The target is a fibrillarin-like rRNA/tRNA 2'-O-methyltransferase from Candidatus Woesearchaeota.

Target sequence: MGAEKVDNPLLIVEKKATFTKALVKGPVYGEKTFTRKDGQWREWVPKRSKLCAAIRKGMRQFPFDNDSTVLYLGAASGTTVSHVSDLCPEGMIFAVEFSPDTGRQLMLLAKKRGNIAPIIADANQPITYAPRVWPAEILYQDVAQRNQVDILKRNAQMLLKQGGTAFLCCKARSIDVARNPADIFAQVRGELKGMFQILEELDLRPFTMDHRFYVMRKL

Starting minibinder sequence: MKFRLIGEGEIVVFLAEAKDESLEEIKERVKREVEKRGFEYEVDEFRAFTAIDAKLDNNELIFYIYKKEGKNKVLAEADTDDPQVREILKALE

The two are predicted to dock like this:
Amino acid sequence: MGAEKVDNPLLIVEKKATFTKALVKGPVYGEKTFTRKDGQWREWVPKRSKLCAAIRKGMRQFPFDNDSTVLYLGAASGTTVSHVSDLCPEGMIFAVEFSPDTGRQLMLLAKKRGNIAPIIADANQPITYAPRVWPAEILYQDVAQRNQVDILKRNAQMLLKQGGTAFLCCKARSIDVARNPADIFAQVRGELKGMFQILEELDLRPFTMDHRFYVMRKL
Amino acid sequence: MKFRLIGEGEIVVFLAEAKDESLEEIKERVKREVEKRGFEYEVDEFRAFTAIDAKLDNNELIFYIYKKEGKNKVLAEADTDDPQVREILKALE
Repeated sequence: MGAEKVDNPLLIVEKKATFTKALVKGPVYGEKTFTRKDGQWREWVPKRSKLCAAIRKGMRQFPFDNDSTVLYLGAASGTTVSHVSDLCPEGMIFAVEFSPDTGRQLMLLAKKRGNIAPIIADANQPITYAPRVWPAEILYQDVAQRNQVDILKRNAQMLLKQGGTAFLCCKARSIDVARNPADIFAQVRGELKGMFQILEELDLRPFTMDHRFYVMRKL
Repeated sequence: MKFRLIGEGEIVVFLAEAKDESLEEIKERVKREVEKRGFEYEVDEFRAFTAIDAKLDNNELIFYIYKKEGKNKVLAEADTDDPQVREILKALE
């Protein structure tokens, strides 16, 4: 019979499409929207969002609740952040982005969506923003840096609650341009153990290449 | 309030906790102190905090004003630990 599904009233997962219930009317990045009796829904596009791709690939862990506190590293212009905002309408997403240009776009998104707190900062140094971040139930990281596991550990140590869920979007080429991706991912798994228990490891093909999506619990 | 240095790297970060001032009183004091020293500033209001980004010449000083655990707090970020930055922080104490 059909695949296991996430049972969340703010998320629709269909055979060909995924949607979140719009917290704020209108598209964020040009995605399709439609109206139902319970409000407007926004298409969540897996080619534009690795979290959506992971859901489409059968991710089982879905820790997002109505009032979740999320620390989001590598928010960019806020595509995925806007869907996490939809999923946590009474929560808070602390969205960290280093680039001034994409950070400006993130700030504009946050002005429309009260549950986004934009943080223009270097995720390598969480001490600089930790005082204004709430203890998080969820840490989500999508940064394209060689030391991304170290960044994850630093932020999790300071800001992720014990037993909280961490997500890592790991692109092999960000760590090493020449090594076999399988060897890179084995190294990443080794570096994650100790602080985290790996719950799922997903290959995001065909939505994106040379990626592994890790779902973890902070020990 | 007293500012304590909590981080040093590419930027310098100070944290203070207000005793009896409201968030609005803190915002107005910050604006006044940066303005009278010639800084141009921008204010952005978010649900989790207010950001006041003040710039003069090569100095940028950003104040984040927020409530956490029932306390009103100020986080100040500066490009450098410049005497002018210290003067502003001292004036806010």

Every structure and outcome here is computed, and none rests on a binding measurement.

Problem. The starting design is the first parent, the best binder so far, against which a variant is judged. Its strand residue Ile6 rests on target Pro131, its loop residue Ile11 touches target Thr128, and Glu10 has no lasting contact. On another strand, Tyr64 lies against target Arg132 and hydrogen-bonds to it. How does Ile6Leu/Glu10Lys/Ile11Asp/Tyr64Phe compare?

Solution. The combination is predicted to be neutral, and the parent stays. Leu6 keeps target Pro131 and adds Ile127, while Lys10 reaches target Phe98 and Pro100. Asp11 loses its hold on the target, and Phe64 still meets target Arg132, without the hydrogen bond. Gains and losses may cancel, or each may be small.

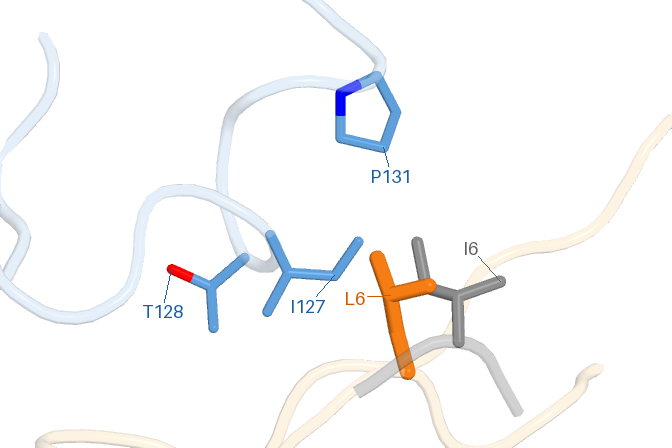
Ile6Leu near target Ile127, Thr128 and Pro131, with the old side chain in gray, the new one in orange and the target's residues in blue. Each close-up shows one of several predicted models, with close polar atoms joined by dashes; the description keeps to bonds found in a majority of the models.

Problem. Binder Ala48, in a loop, sits against target Met92 and Phe94. What follows from Ala48Asp?

Solution. The variant ranks far lower and is dropped. No reliable bound arrangement emerges, so there are no new contacts to read. The likely cause is a carboxylate pressed against nonpolar side chains, where it would shed water with no countercharge to compensate.

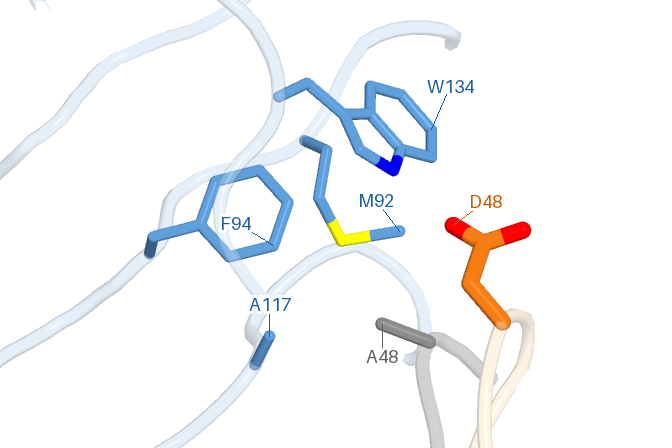
Ala48Asp beside target Met92, Phe94, Ala117 and Trp134.

Problem. Leu75, on a binder strand, leans on target Pro131 and Arg132. What does Leu75Pro do?

Solution. It is predicted to destabilize the complex severely, and the parent is retained. The model cannot place the variant with confidence. Proline lacks the amide hydrogen used in strand pairing and restricts the backbone, so it probably disturbs the binder's sheet as well as removing leucine's nonpolar reach.

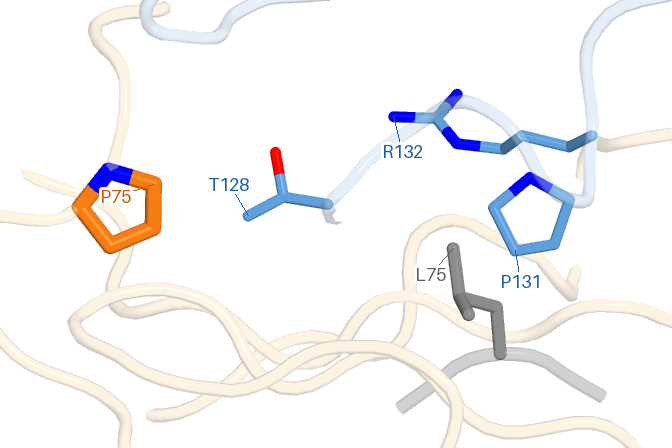
Leu75Pro laid onto the parent's pose, with target Thr128, Pro131 and Arg132.

Problem. Among the binder's strand residues, Leu15 touches target Pro131, Leu75 touches Pro131 and Arg132, and Lys68 hydrogen-bonds to the backbone of Pro131 and Val133. Its loop residue Arg47 hydrogen-bonds to the backbone of target Gly91 and Gly114 and lies against Met92, Gly114 and Asn115. Where does Leu15Ser/Arg47Phe/Lys68Gln/Leu75Val rank?

Solution. It comes out far behind in the prediction, with no trustworthy pose, and is discarded. Serine and valine offer less surface for covering target Pro131, phenylalanine cannot make arginine's side-chain hydrogen bonds, and glutamine is shorter than lysine and uncharged. Any of these could contribute, and none can be singled out.

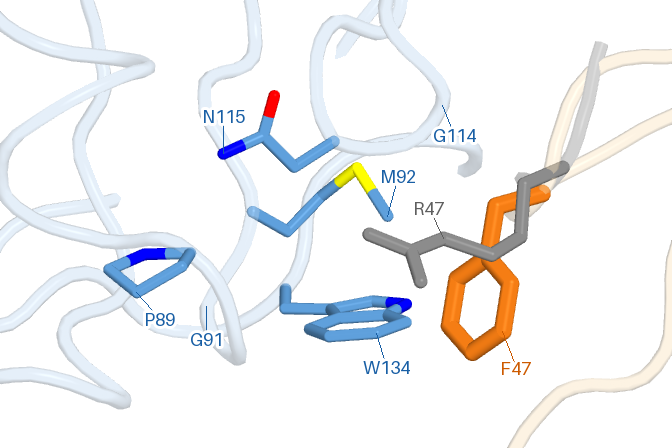
Arg47Phe among target Pro89, Gly91, Met92, Gly114, Asn115 and Trp134.

Problem. Binder Tyr66 lies on a strand against target Pro131 and Arg132, and it hydrogen-bonds to the backbone of Pro131. What is the effect of Tyr66Phe?

Solution. The variant is superior by the score and becomes the parent. Phe66 keeps the packing on both target residues without the hydrogen bond, and binder Lys68 now also rests against target Pro131. The ring seems to be the useful part. A partly buried hydroxyl may cost more in lost hydration than its bond returns, or its removal may let neighbors settle closer.

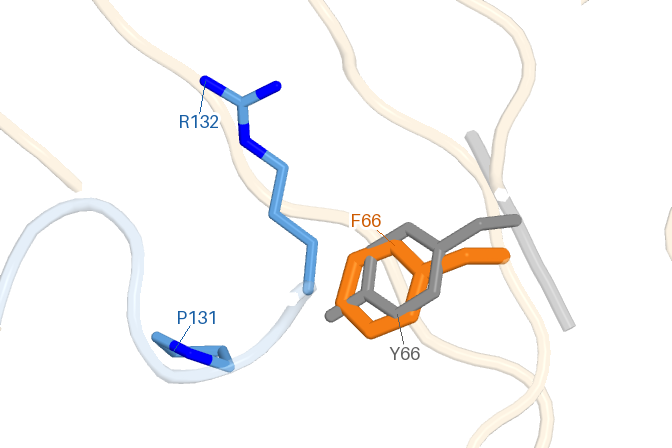
Tyr66Phe against target Pro131 and Arg132.

Problem. The parent's Phe66 covers target Pro131 and Arg132. How does Phe66Asp fare?

Solution. This edit is predicted to be strongly deleterious, so Phe66 stays. Asp66 only grazes the two target residues. Binder Phe49 also loses target Arg132, and binder Lys68 loses its hydrogen bond to the Pro131 backbone. Although aspartate could in principle pair with arginine, it is probably too short and polar to replace a broad ring here.

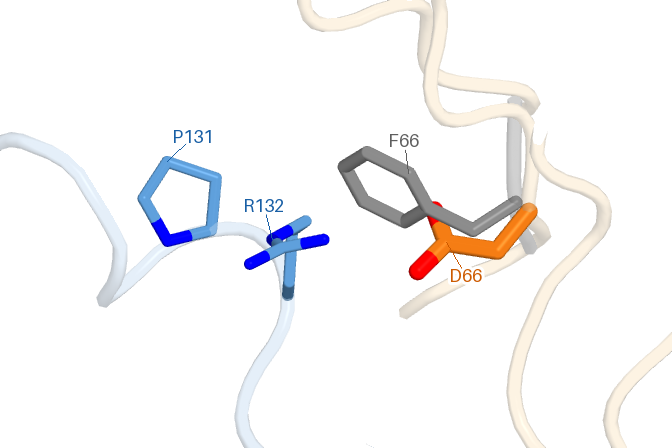
Phe66Asp near target Pro131 and Arg132.

Problem. Phe46, on a binder strand, nestles against Met107 and Ala110 of a target helix and Pro118 of a target strand. What happens with Phe46Ala?

Solution. The variant is far inferior by the score and is set aside. Ala46 makes no persistent contact. Binder Phe49 loses target Pro118 and Arg132, and binder Leu75 loses Arg132, although binder Arg47 gains a hydrogen bond to the target's Pro89 backbone. Such widespread changes suggest that the ring both fills a nonpolar hollow and helps seat the whole binder.

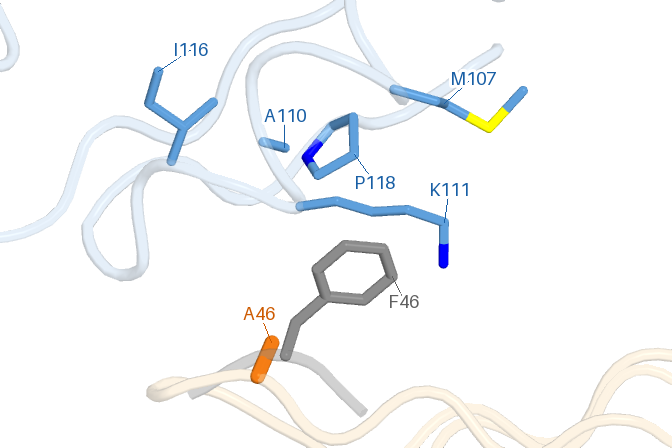
Phe46Ala with target Met107, Ala110, Lys111, Ile116 and Pro118.

Problem. With binder Phe66 spanning target Pro131 and Arg132, what is expected of Phe66Met?

Solution. It ranks lower, and the parent is unchanged. Met66 still touches target Arg132 but no longer Pro131. Binder Phe49 slips off target Pro118, and binder Lys68 loses its bond to the Pro131 backbone. A long, flexible, nonpolar chain apparently does part of the ring's job, which would explain a milder penalty than aspartate's.

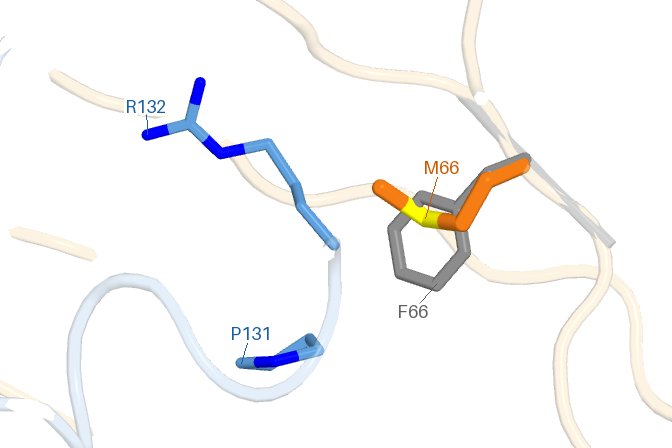
Phe66Met alongside target Pro131 and Arg132.

Problem. In the parent, Phe46 contacts target Met107, Ala110 and Pro118, while Arg47 bonds to the target's Gly91 backbone and touches Met92 and Asn115. The binder's strand residue Phe49 lies on target Ala117, Pro118 and Arg132, and its Phe66 on Pro131 and Arg132. How does Phe46Ile/Arg47Gly/Phe49Leu/Phe66Gln compare?

Solution. The prediction puts it far behind, and it is not kept. Its position on the target is uncertain. The edits strip aromatic rings from across the interface and leave a flexible glycine in place of arginine. Earlier variants make positions 46 and 66 plausible contributors, but the blame cannot be divided.

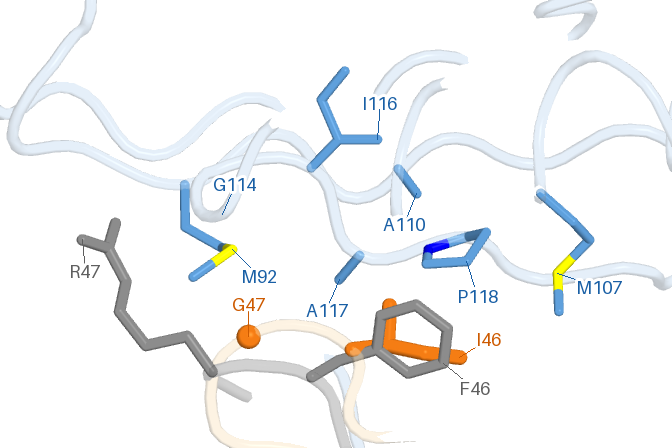
Phe46Ile/Arg47Gly laid onto the parent's pose, with target Met92, Met107, Ala110, Gly114, Ile116, Ala117 and Pro118.

Problem. Glu77, on a binder strand, forms a salt bridge with target Arg132. What does Glu77His bring?

Solution. It is predicted to stabilize the complex, and the variant becomes the parent. His77 gives up the salt bridge, lying instead against target Thr128 and hydrogen-bonding to its backbone. Binder Ile6 gains contact with target Ile127 and binder Ile11 with Thr128, while binder Arg47 loses target Asn115. A closer fit along this target helix probably outweighs the ion pair, since salt bridges often contribute little when water competes for them.

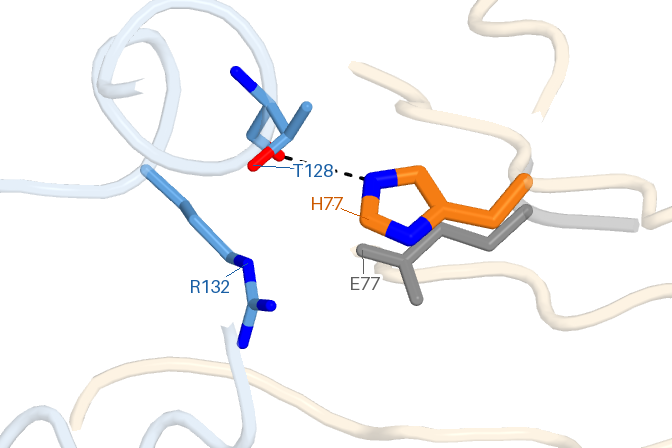
Glu77His with target Thr128 and Arg132.

Problem. In the current parent, Tyr64 rests on target Arg132 without a steady hydrogen bond. What is the result of Tyr64Gln?

Solution. The variant ranks much lower and is abandoned. No convincing bound structure is found. Glutamine can form hydrogen bonds, but it lacks the broad aromatic face that suits arginine's flat, charged end and nonpolar stem. That loss is a likely explanation.

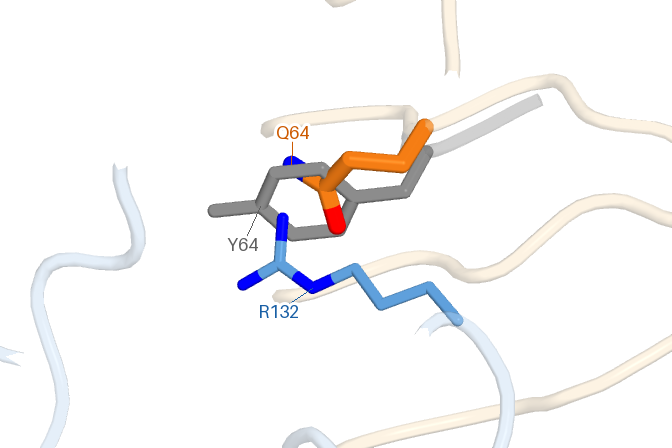
Tyr64Gln beside target Arg132.

Problem. Starting again from binder Tyr64 against target Arg132, what does Tyr64Phe do alone?

Solution. The two designs come out level in the prediction, so the parent keeps Tyr64. Phe64 touches target Arg132 as tyrosine does. Together with the glutamine result, this suggests that the ring matters and the hydroxyl is dispensable. Unlike at position 66, removing the hydroxyl brings no clear gain.

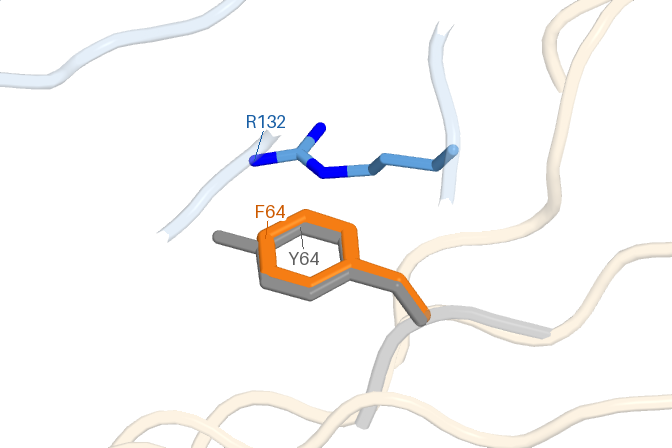
Tyr64Phe beside target Arg132.

Problem. The binder's loop residue Ala48 adjoins target Met92 and Phe94. How does Ala48Pro rank?

Solution. It ranks about the same and is not carried forward. Pro48 keeps both contacts and adds target Ala117 and Trp134. A compact nonpolar residue seems to suit this spot where aspartate does not, and the loop accepts proline more readily than strand position 75. The contacts do not explain why the extra packing earns nothing.

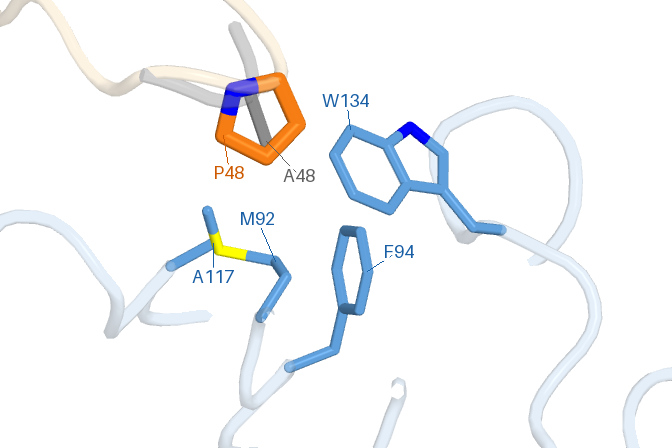
Ala48Pro with target Met92, Phe94, Ala117 and Trp134.

Problem. Binder Phe66 still sits over target Pro131 and Arg132. What follows from Phe66Leu?

Solution. The edit is predicted to be highly deleterious, and the parent stands. Leu66 scarcely reaches either target residue. Binder Ile6 loses target Ile127, and binder Lys68 again loses its bond to the Pro131 backbone. Nonpolar character alone appears insufficient: branched leucine lacks both the flat face of a ring and the reach of methionine.

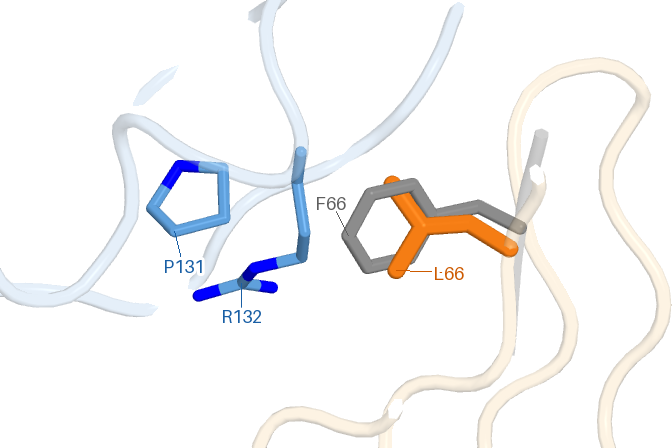
Phe66Leu near target Pro131 and Arg132.

Problem. Neither Gly7, on a binder strand, nor Thr80, in a binder loop, has a steady contact with the target. Binder Phe49 lies on target Ala117, Pro118, Ile119 and Arg132, and binder Tyr64 on Arg132. How does Gly7Phe/Phe49Trp/Tyr64Phe/Thr80Lys fare?

Solution. It comes out ahead in the prediction and becomes the parent. Phe7 settles on target Gln125, Ile127 and Thr128, while Trp49 keeps the old contacts and extends to target Phe94. Phe64 stays on target Arg132, and Lys80 makes no lasting contact. Binder Arg47 gains a bond to the target's Gly114 backbone, and binder Ile6 loses target Ile127. Since Tyr64Phe alone is neutral, the added aromatic surface at positions 7 and 49 is the likeliest source of the gain, though neither edit is tested separately.

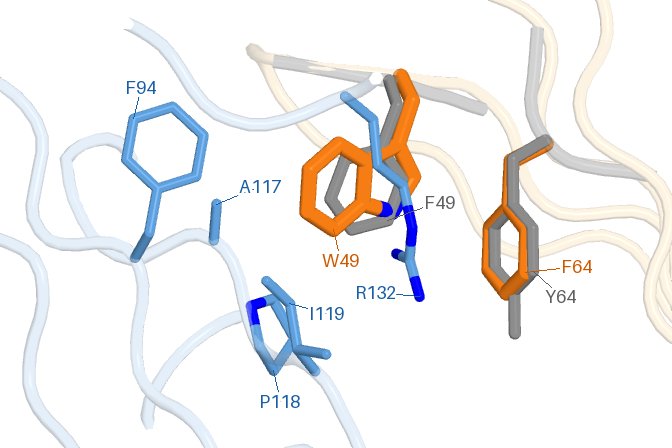
Phe49Trp/Tyr64Phe with target Phe94, Ala117, Pro118, Ile119 and Arg132.

This variant is the best overall. It carries Gly7Phe/Phe49Trp/Tyr64Phe/Tyr66Phe/Glu77His/Thr80Lys, ranks far higher than the starting design, and has a confidently predicted interface.

Final sequence: MKFRLIFEGEIVVFLAEAKDESLEEIKERVKREVEKRGFEYEVDEFRAWTAIDAKLDNNELIFFIFKKEGKNKVLAHADKDDPQVREILKALE

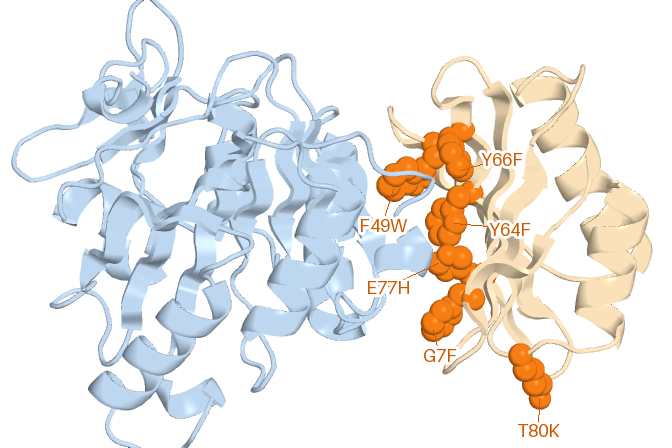
The whole final complex, with the target in pale blue, the binder in pale orange and the side chains that differ from the start as orange spheres.

The predictions favor a binder that presents aromatic rings from an intact sheet. Binder position 46 wants a large nonpolar group such as phenylalanine against target Met107, Ala110 and Pro118. Position 66 does best with phenylalanine over target Pro131 and Arg132, and position 64 accepts phenylalanine or tyrosine against Arg132. Histidine at 77, bonded to the target's Thr128 backbone, is preferred to a glutamate salt bridge. Tryptophan at 49, along target Ala117 to Ile119, and phenylalanine at 7, beside target Ile127 and Thr128, are supported only as part of a combination.

Around this core, the best design keeps nonpolar Ile11 and Val13 on target Thr128, and Leu15 and Leu75 on target Pro131. Its Arg47 and Lys68 hydrogen-bond to the target backbone, and its Asp44 pairs with target Lys111, though their individual value is untested. Binder position 48 tolerates compact alanine or proline. The predictions argue against aspartate at 48, proline at 75, and trading the rings at 46, 64 or 66 for the nonaromatic side chains tried there.